The target is a response regulator receiver domain-containing protein from Tepidamorphaceae.

Target sequence: MFHVVEDDAAVADALVLMLREFDHEVRSYPDAEEFLREARLAGSDTVIVDLALPGMGGGELVRFLETIADPPRVVVISGEPQGELDRHLEGLPKLPVIRKPVDVEDLRRLF

Starting antibody Fv, numbered sequentially along each chain: VH: QVQLQQPGAEVVKPGASVRLSCKASGYTDTRDFMNWVKQRPGQGLEWIGNINLRRGSTNHNEKFKSKATLTADTSSSTAYMQLSSLTSDDSAVYYCARPQQFPEFFAYWGQGTTLTVSS VL: DVQMTQSPASLSVSVGETVTITCRASENAFGGVAWYQQKQGKSPQLLVYAFIVLAAGVPSRFSGSGSGTQYSLKINSLQSEDFGSYYCQHSHKGITTFGSGTKLEIK

Co-folded model of the target and the binder:
């Protein structure tokens, strides 16, 4: 199952539609707080996190997900310039990064 | 209705071993960890360890590594904790606990087994 | 192992007051913190998980907060049924540590 944490509804809807075309179950969440309240994670799940979230930042959410036992696969999405992206990811393990705008080929690589 | 069923009480002699059980019902996710927690009378909670019910891997609080052995029978959804070389310090309530959403946070608790180590 | 320093050890307060219980981790906990309530003679009950999320059925007068090494449980407008012991928990990669507990007594 895929979980999409993205505050831009148009981006979230596009990701949901693309993932469903590959026969994946997917849920979206507008921010990290709702994800933490509503998500039911399994270790086989993938969580796609936008770094630029309102409230709790995407980097903070990624760091939390690294603390759990049997963590999901985490994929980062960003529309920020490379310099800003590098700052957000400083100190994090190497994670798959998808640049906005998201392309079907970027998602296919996750399968 | 998820439930964790534990025996209410066990009385054992010093030096013996005991195996405490915790049976899950209500069909929880088998990928969950079963956790064991000790509480002596009037004292706080001490985490003993856990077992991954799917993989069989374990983690222990270092304090309990030689005292407690954790096993599981996935076909019956039952976890076991064997306590060895019992002393009066082992007299306590022992809880099993399982997560729901995130594997670290214990949403479901058994009622606890009261272990009395007495001559 | 991460150590959790919980304070205060006990607290005597009146119904209607606001209470804050604190846990300090020996290193950054990254939100891997939960809070439990235990009433006398009962099993612990999960109140808050992932440092901010209320467990199902928990009244909204409870809230969790924190970052880094500092985490708090807040009880607004304390009720008589809130009497009991409270424990913080830190977990990282399946390793768990409980705080020493806070006994909350109604004055």
């Amino acid at each position: 199952m895929f979980h999409v944490v993205e505050d831009d509804a148009a981006v979230a809807d596009a990701l949901v539609l693309m993932l469903r075309e590959f026969d994946h179950e997917v849920r979206s969440y507008p921010d990290a707080e709702e994800f933490l309240r509503e998500a039911r994670l399994a270790g086989s799940d993938t969580v796609i996190v936008d770094l630029a979230l309102p409230g709790m930042g995407g980097g903070e959410l990624v760091r939390f997900l690294e603390t759990i036992a049997d963590p999901p696969r985490v994929v980062v999405i960003s529309g920020e310039p490379q310099g800003e992206l590098d700052r957000h990811l400083e100190g994090l393990p190497k994670l798959p990064v998808i640049r906005k705008p998201v392309d079907v080929e970027d998602l296919r690589r996750l399968f | 209705q998820v439930q964790l069923q534990q025996p209410g009480a066990e009385v054992v002699k010093p030096g013996a071993s005991v195996r405490l059980s915790c049976k899950a019902s209500g069909y929880t996710d088998t990928r969950d960890f079963m956790n064991w927690v000790k509480q002596r009378p009037g004292q706080g909670l001490e985490w003993i360890g856990n077992i991954n019910l799917r993989r069989g891997s374990t983690n222990h609080n270092e304090k309990f590594k030689s005292k407690a052995t954790l096993t599981a029978d996935t076909s019956s959804s039952t976890a076991y904790m064997q306590l060895s070389s019992l002393t009066s310090d082992d007299s306590a309530v022992y809880y099993c606990a399982r997560p729901q959403q995130f594997p670290e946070f214990f949403a479901y608790w058994g009622q606890g087994t009261t272990l009395t180590v007495s001559s | 192992d991460v150590q959790m320093t919980q304070s205060p050890a006990s607290l005597s307060v009146s119904v209607g007051e606001t209470v804050t219980i604190t846990c300090r981790a020996s290193e950054n906990a990254f939100g891997g913190v939960a809070w439990y309530q235990q009433k006398q003679g009962k099993s612990p009950q999960l109140l808050v998980y992932a440092f901010i999320v209320l467990a199902a059925g928990v009244p909204s007068r409870f809230s969790g907060s924190g970052s880094g090494t500092q985490y708090s449980l807040k009880i607004n407008s304390l009720q008589s049924e809130d009497f009991g012991s409270y424990y913080c928990q830190h977990s990282h990669k399946g390793i768990t540590t409980f705080g020493s507990g806070t006994k909350l007594e109604i004055k």

All structures and binding outcomes here are computed predictions, not measurements.

## Variant 1

How does heavy F105Y with light G32P affect the bound state? It is predicted to be strongly destabilised.

Heavy Y105 packs against target F64, as the phenylalanine does. Light G32 only grazes target F64 and T67, whereas proline rests on F64, and light Y49 gains a hydrogen bond to the backbone of target L36. These contacts do not explain the loss. Proline may strain CDR-L1, or the added hydroxyl may be hard to bury. The starting antibody remains the working design.

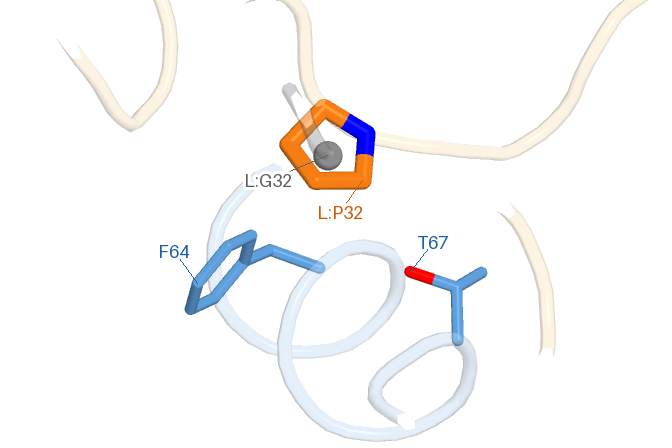
Light G32P beside target F64 and T67, with the old side chain gray, the new one orange and the target's residues blue. Throughout, dashed lines are the polar contacts of just the one model drawn; the text goes by what most predictions agree on, which may be fewer bonds.

## Variant 2

With light F30H/G32S, is binding tightened or loosened? Tightened, according to the prediction.

In CDR-L1, light H30 keeps the phenylalanine's contacts with target R63 and T67. Light S32 packs against target F64 and T67, which glycine hardly reaches, and heavy P103 gains contact with target I68. A small side chain plausibly fills a gap against this helix, though the two mutations are not tested apart. Both enter the working design.

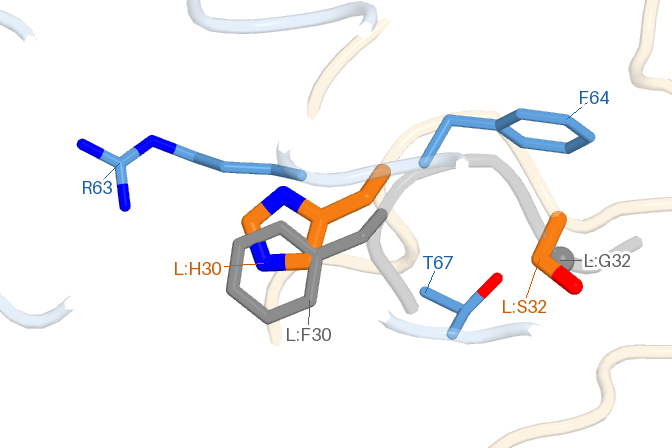
Light F30H/G32S with target R63, F64 and T67.

## Variant 3

Is light G31E/S32T a stronger binder? No, it is expected to be much weaker.

Light G31 skims target F64, and glutamate makes only glancing contact with target E60, R63 and F64. Light T32 keeps the serine's partners, but light H30 loses target R63, heavy P103 loses target I68, and heavy Q101 loses a hydrogen bond to target R40. Extra bulk may shift the fit, and an acid near target E60 may be repelled. Neither mutation is kept.

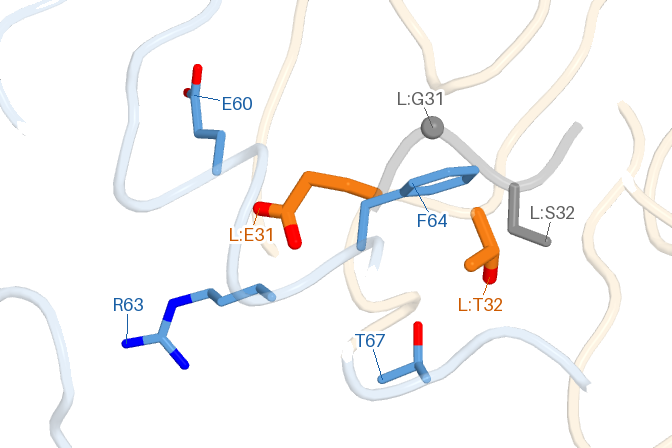
Light G31E/S32T with target E60, R63, F64 and T67.

## Variant 4

Is heavy R55T/Q101K stronger or weaker than the working design? Neither: it is modelled as about on par.

Heavy R55 in CDR-H2, which pairs with target D70 in the starting complex, has no steady partner in the working design, and threonine finds none. In CDR-H3, heavy Q101 packs on target A39 and R40 and hydrogen-bonds to R40 and the backbone of L36 and A39. Lysine bonds instead to the backbone of target R37 and L41, while heavy E104 loses its bond to target A69. The exchanges seem to balance, and the working design stands.

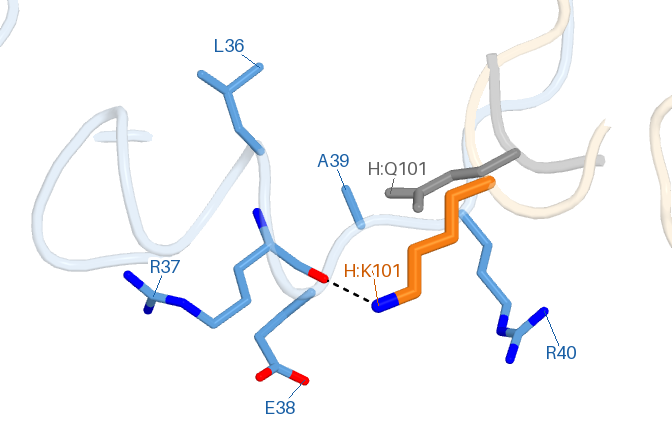
Heavy Q101K with target L36, R37, E38, A39 and R40.

## Variant 5

What does heavy Q101L with light H30Y do to affinity? It lowers the predicted affinity.

Leucine cannot make the glutamine's side-chain hydrogen bonds, and heavy L101 is left packing only on target R40. Light Y30 keeps target R63 but loses T67. Both sites give up contacts, so either could be responsible. Both mutations are dropped.

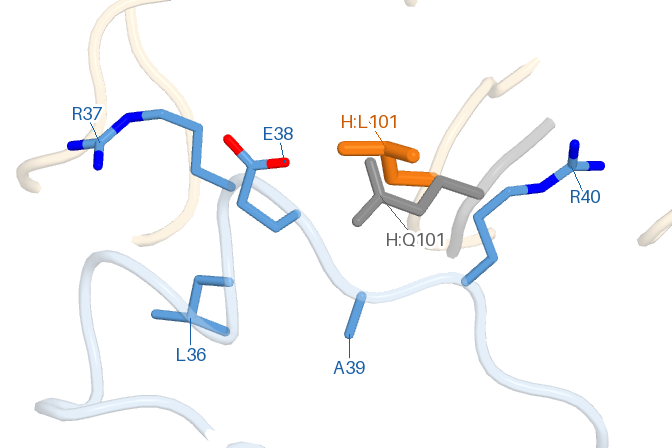
Heavy Q101L with target L36, R37, E38, A39 and R40.

## Variant 6

What is the impact of light S32F/I52Y on the bound state? The model has it severely destabilised.

In the working design, light S32 sits against target F64 and T67, and light I52 in CDR-L2 against target E33. With rings at both positions, no reliable binding arrangement emerges, so there are no new contacts to read. Crowding is a reasonable guess. The variant is set aside.

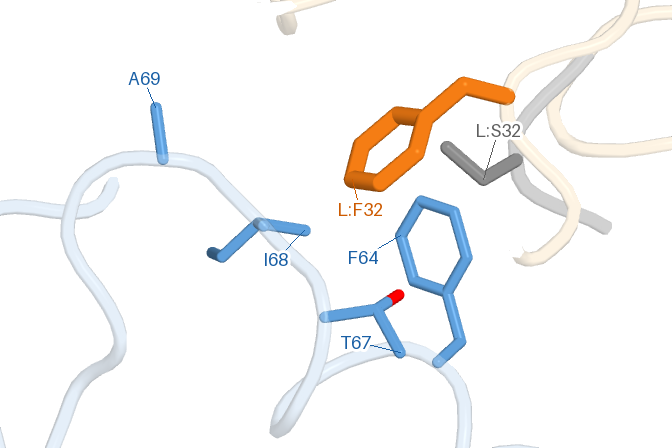
Light S32F with target F64, T67, I68 and A69.

## Variant 7

Does light G31I/S32L tighten or loosen binding? It loosens it greatly, by the look of the model.

Light I31 reaches target M56 and F64, while light L32 keeps F64 but loses T67. Heavy R31 gains a salt bridge to target D70, and light Y49 a bond to the backbone of target L36. However, heavy P103 loses target I68, light H30 loses target T67, and light I52 loses target E33. Larger side chains may push the antibody out of its fit even as they add local contact. The working design is unchanged.

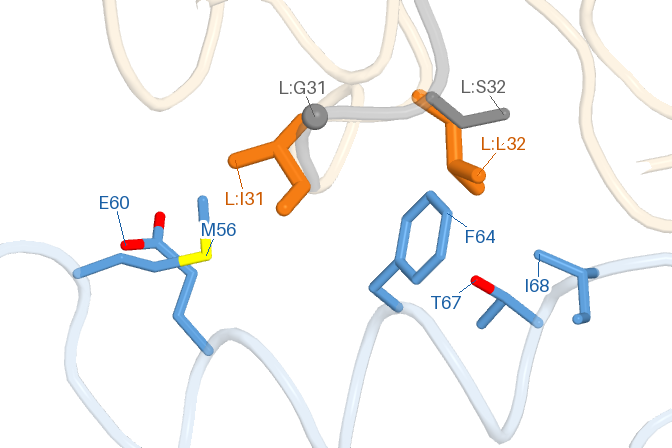
Light G31I/S32L with target M56, E60, F64, T67 and I68.

## Variant 8

Does light H92S/K93H make a stronger binder? No, it is predicted to bind about as well.

In CDR-L3, light S92 only brushes target T67, where histidine packs, and light S32 also loses that contact. Light H93 preserves both of the lysine's hydrogen bonds, to the backbone of target E66 and T67. The T67 bond joins two main chains, which may explain why the side chain can change. Neither mutation is carried forward.

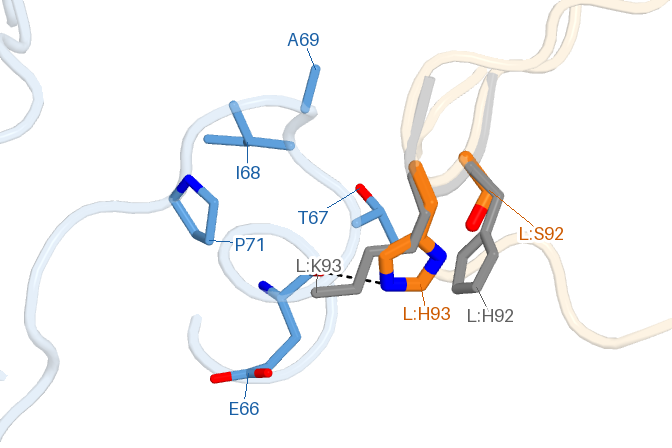
Light H92S/K93H with target E66, T67, I68, A69 and P71.

## Variant 9

Is heavy F102Y with light V53L stronger or weaker than the working design? Weaker, the calculation suggests.

Heavy F102 lies in a hydrophobic patch formed by target L36, L41, F64 and I68. Tyrosine hydrogen-bonds to the L36 backbone and still packs on L36 and F64, but leaves L41 and I68. Light L53 keeps the valine's contacts with target L36 and R37. Among other shifts, light A50 loses target L36 and heavy P103 moves from target I68 to A69. The hydroxyl may draw the ring away from its nonpolar partners, although it is not tested alone. The pair is not kept.

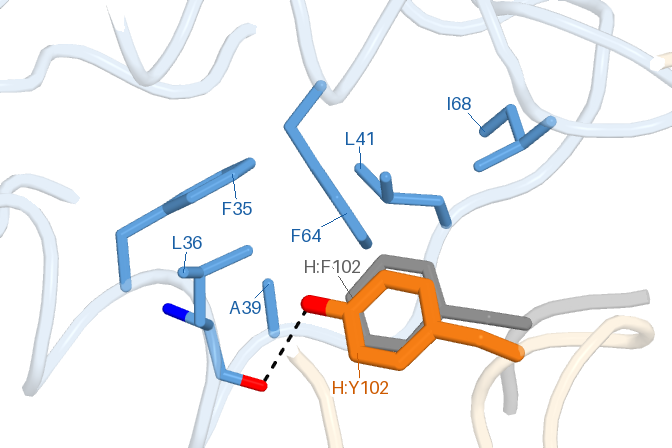
Heavy F102Y with target F35, L36, A39, L41, F64 and I68.

## Variant 10

What happens to affinity with heavy Q101K/P103L? The computed affinity rises.

Heavy K101 trades the glutamine's network for a hydrogen bond to the backbone of target R37. Heavy P103 packs on target I68, whereas leucine reaches F64. Heavy F102 shifts from target L36 and F64 toward A39, and light A50 loses target L36. Light K93 gains a salt bridge to target E66 and a bond to the I68 backbone.

Heavy Q101K brings no gain alongside R55T in variant 4, which points to the leucine on the hydrophobic patch, though the pair may act together. Both join the working design.

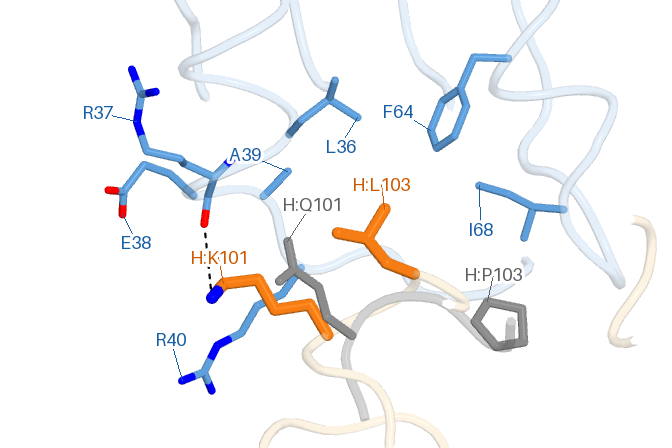
Heavy Q101K/P103L with target L36, R37, E38, A39, R40, F64 and I68.

## Variant 11

How does the bound state respond to heavy E104F with light F51R? It is greatly destabilised in the prediction.

Heavy E104 packs on target I68 and hydrogen-bonds to the A69 backbone, while light F51 rests on target M56. The variant yields no trustworthy complex. Swapping an acid for a bulky ring and putting a charge beside methionine could each disturb the fit. Both mutations are discarded.

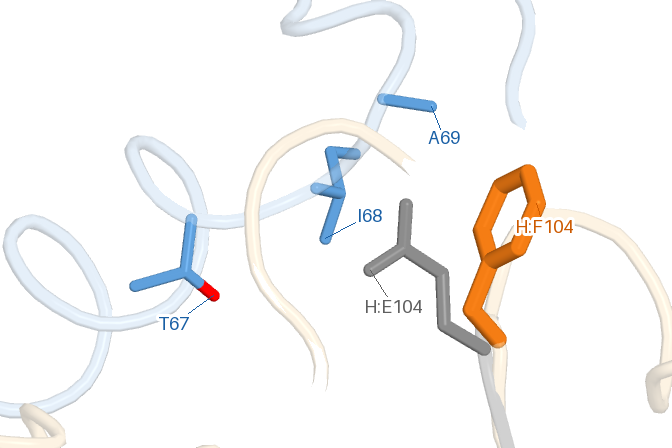
Heavy E104F with target T67, I68 and A69.

## Variant 12

With heavy F105S and light S32R, is binding tighter or looser? Much looser, as modelled.

Both original residues pack on target F64, and light S32 also meets target T67. The model cannot place the variant with confidence. Removing a ring from one side of F64 while adding a long, charged side chain on another plausibly spoils its nonpolar surroundings. The working design stays.

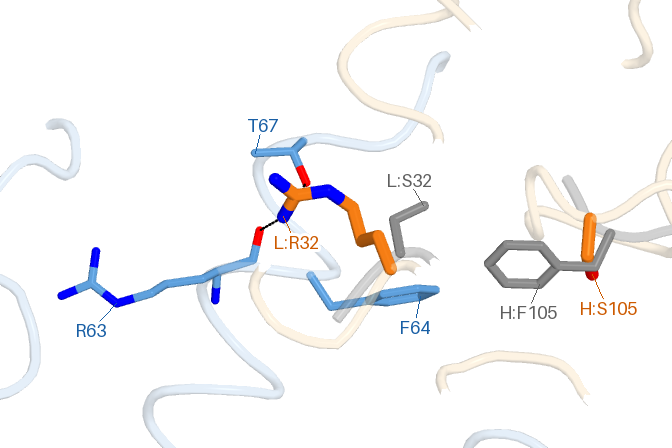
Heavy F105S and light S32R with target R63, F64 and T67.

## Variant 13

Is heavy F102Y/E104L a stronger binder? No, it is predicted to be far weaker.

Heavy F102 now contacts target F35, A39, L41 and I68, and heavy E104 holds target I68 and A69. No dependable pose is found for the variant. Each mutation echoes an earlier loss, with tyrosine again at heavy 102 and a nonpolar residue again at heavy 104, but their shares cannot be separated. Neither is kept.

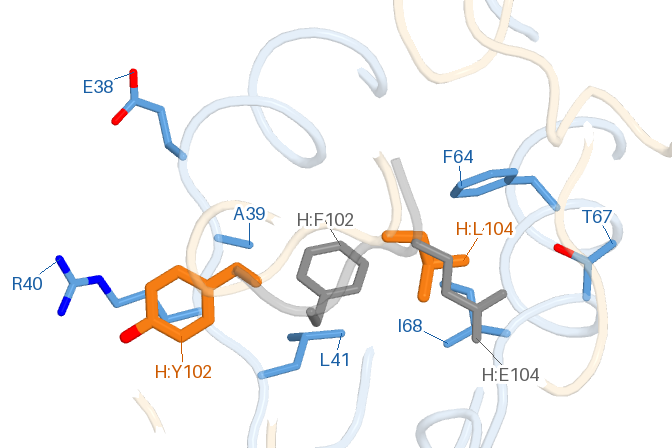
Heavy F102Y/E104L laid onto the working design's pose, with target E38, A39, R40, L41, F64, T67 and I68.

## Variant 14

Is heavy K101G with light H30D stronger or weaker than the working design? The prediction puts them about level.

Heavy G101 loses the lysine's bond to target R37 and has no steady partner. Light D30 packs on target R63, as histidine does, and light K93 loses its salt bridge to target E66. These polar contacts appear dispensable, unless an acid near target R63 compensates. The working design is retained.

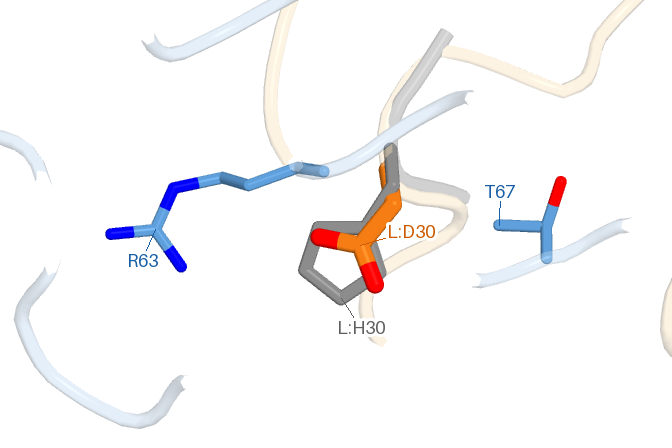
Light H30D with target R63 and T67.

## Variant 15

What does heavy N52D with light G94L do to affinity? It is expected to raise it.

Heavy 52 in CDR-H2 has no steady target contact as either residue. Light G94 in CDR-L3 scarcely meets target A69, whereas leucine packs against it. Light K93 gains packing on target I68 while losing its salt bridge to E66. Added nonpolar contact along this loop is the likelier explanation, though an indirect effect of the aspartate remains possible. Both mutations enter the working design.

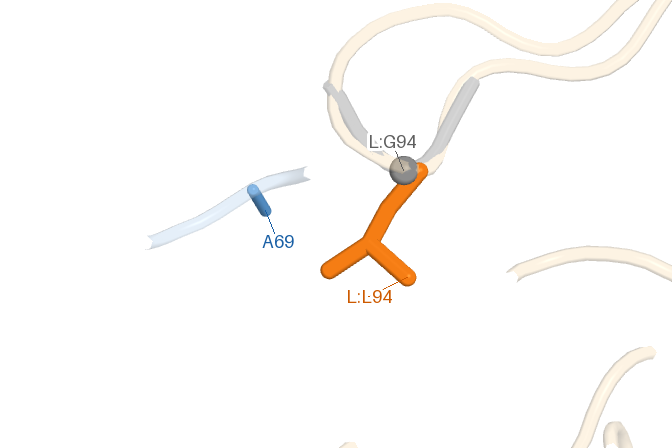
Light G94L with target A69.

## Variant 16

How does heavy R31N with light F51A affect the bound state? Its predicted stability is essentially unaltered.

In CDR-H1, heavy N31 loses the arginine's hydrogen bond to the backbone of target A69. Light A51 loses the ring's contact with target M56, and heavy F102 loses target F35, while light I52 gains target E33. The lost contacts seem to contribute little. Neither mutation is adopted.

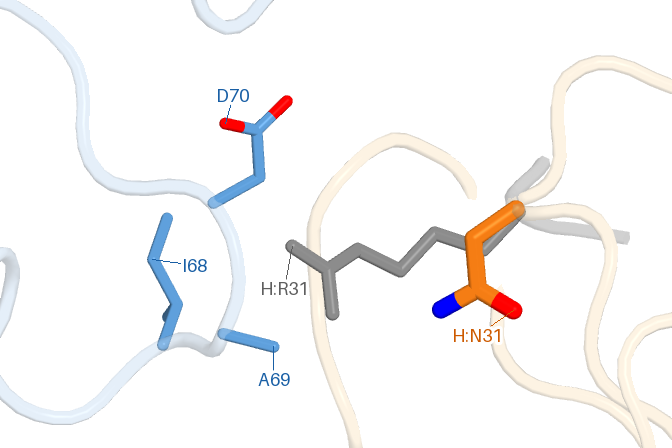
Heavy R31N with target I68, A69 and D70.

## Variant 17

With heavy R31N and light H92Y, is binding tightened or loosened? Seemingly neither, in the model.

Heavy N31 again gives up the bond to target A69, and heavy F102 again loses target F35. Light Y92 packs on target T67, which histidine now only grazes. With serine also tolerated in variant 8, light 92 appears permissive. The working design does not change.

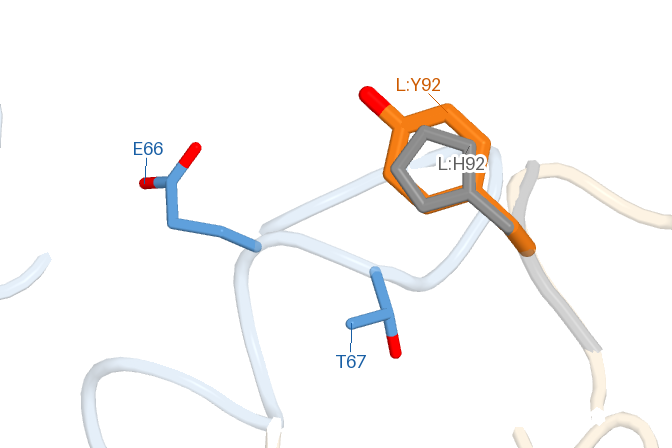
Light H92Y with target E66 and T67.

## What the target favors

The best design is variant 15, predicted to bind far better than the starting antibody, with a confidently modelled interface. It carries heavy N52D/Q101K/P103L and light F30H/G32S/G94L.

Final sequence: VH: QVQLQQPGAEVVKPGASVRLSCKASGYTDTRDFMNWVKQRPGQGLEWIGNIDLRRGSTNHNEKFKSKATLTADTSSSTAYMQLSSLTSDDSAVYYCARPQKFLEFFAYWGQGTTLTVSS VL: DVQMTQSPASLSVSVGETVTITCRASENAHGSVAWYQQKQGKSPQLLVYAFIVLAAGVPSRFSGSGSGTQYSLKINSLQSEDFGSYYCQHSHKLITTFGSGTKLEIK

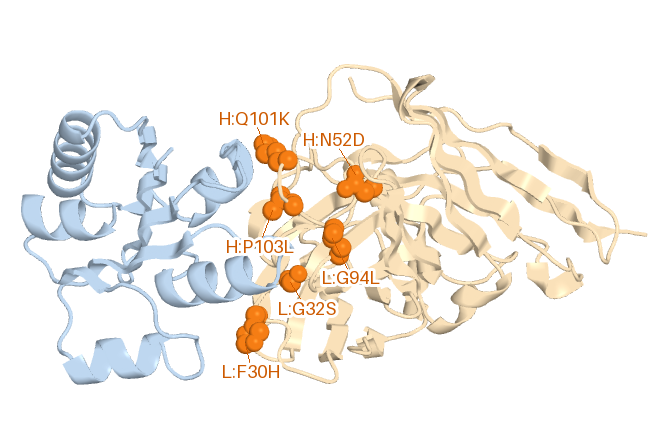
The whole final complex, with the target pale blue, the binder pale orange and the side chains that differ from the start as orange spheres.

Because mutations come in pairs, preferences at single positions are inferences. The predictions favor nonpolar cover for the target's hydrophobic patch: heavy F102 against target F35, L36, A39, L41 and I68, and heavy L103, heavy F105 and light A50 around target F64. Light Y49 and V53 extend this cover over target L36.

Along target E66 to A69, they favor backbone hydrogen bonds from heavy E104 and light 93, with a leucine at light 94 against A69. Beside target F64 and T67, they favor small residues, glycine at light 31 and serine at light 32. Heavy 31 and 101 and light 30, 51 and 92 have more latitude, each accepting some change without a predicted loss.

The changes to avoid, going by the predictions, are proline or anything larger than serine at light 32, bulk at light 31, tyrosine at heavy 102, a nonpolar residue at heavy 104, and replacement of the phenylalanine at heavy 105.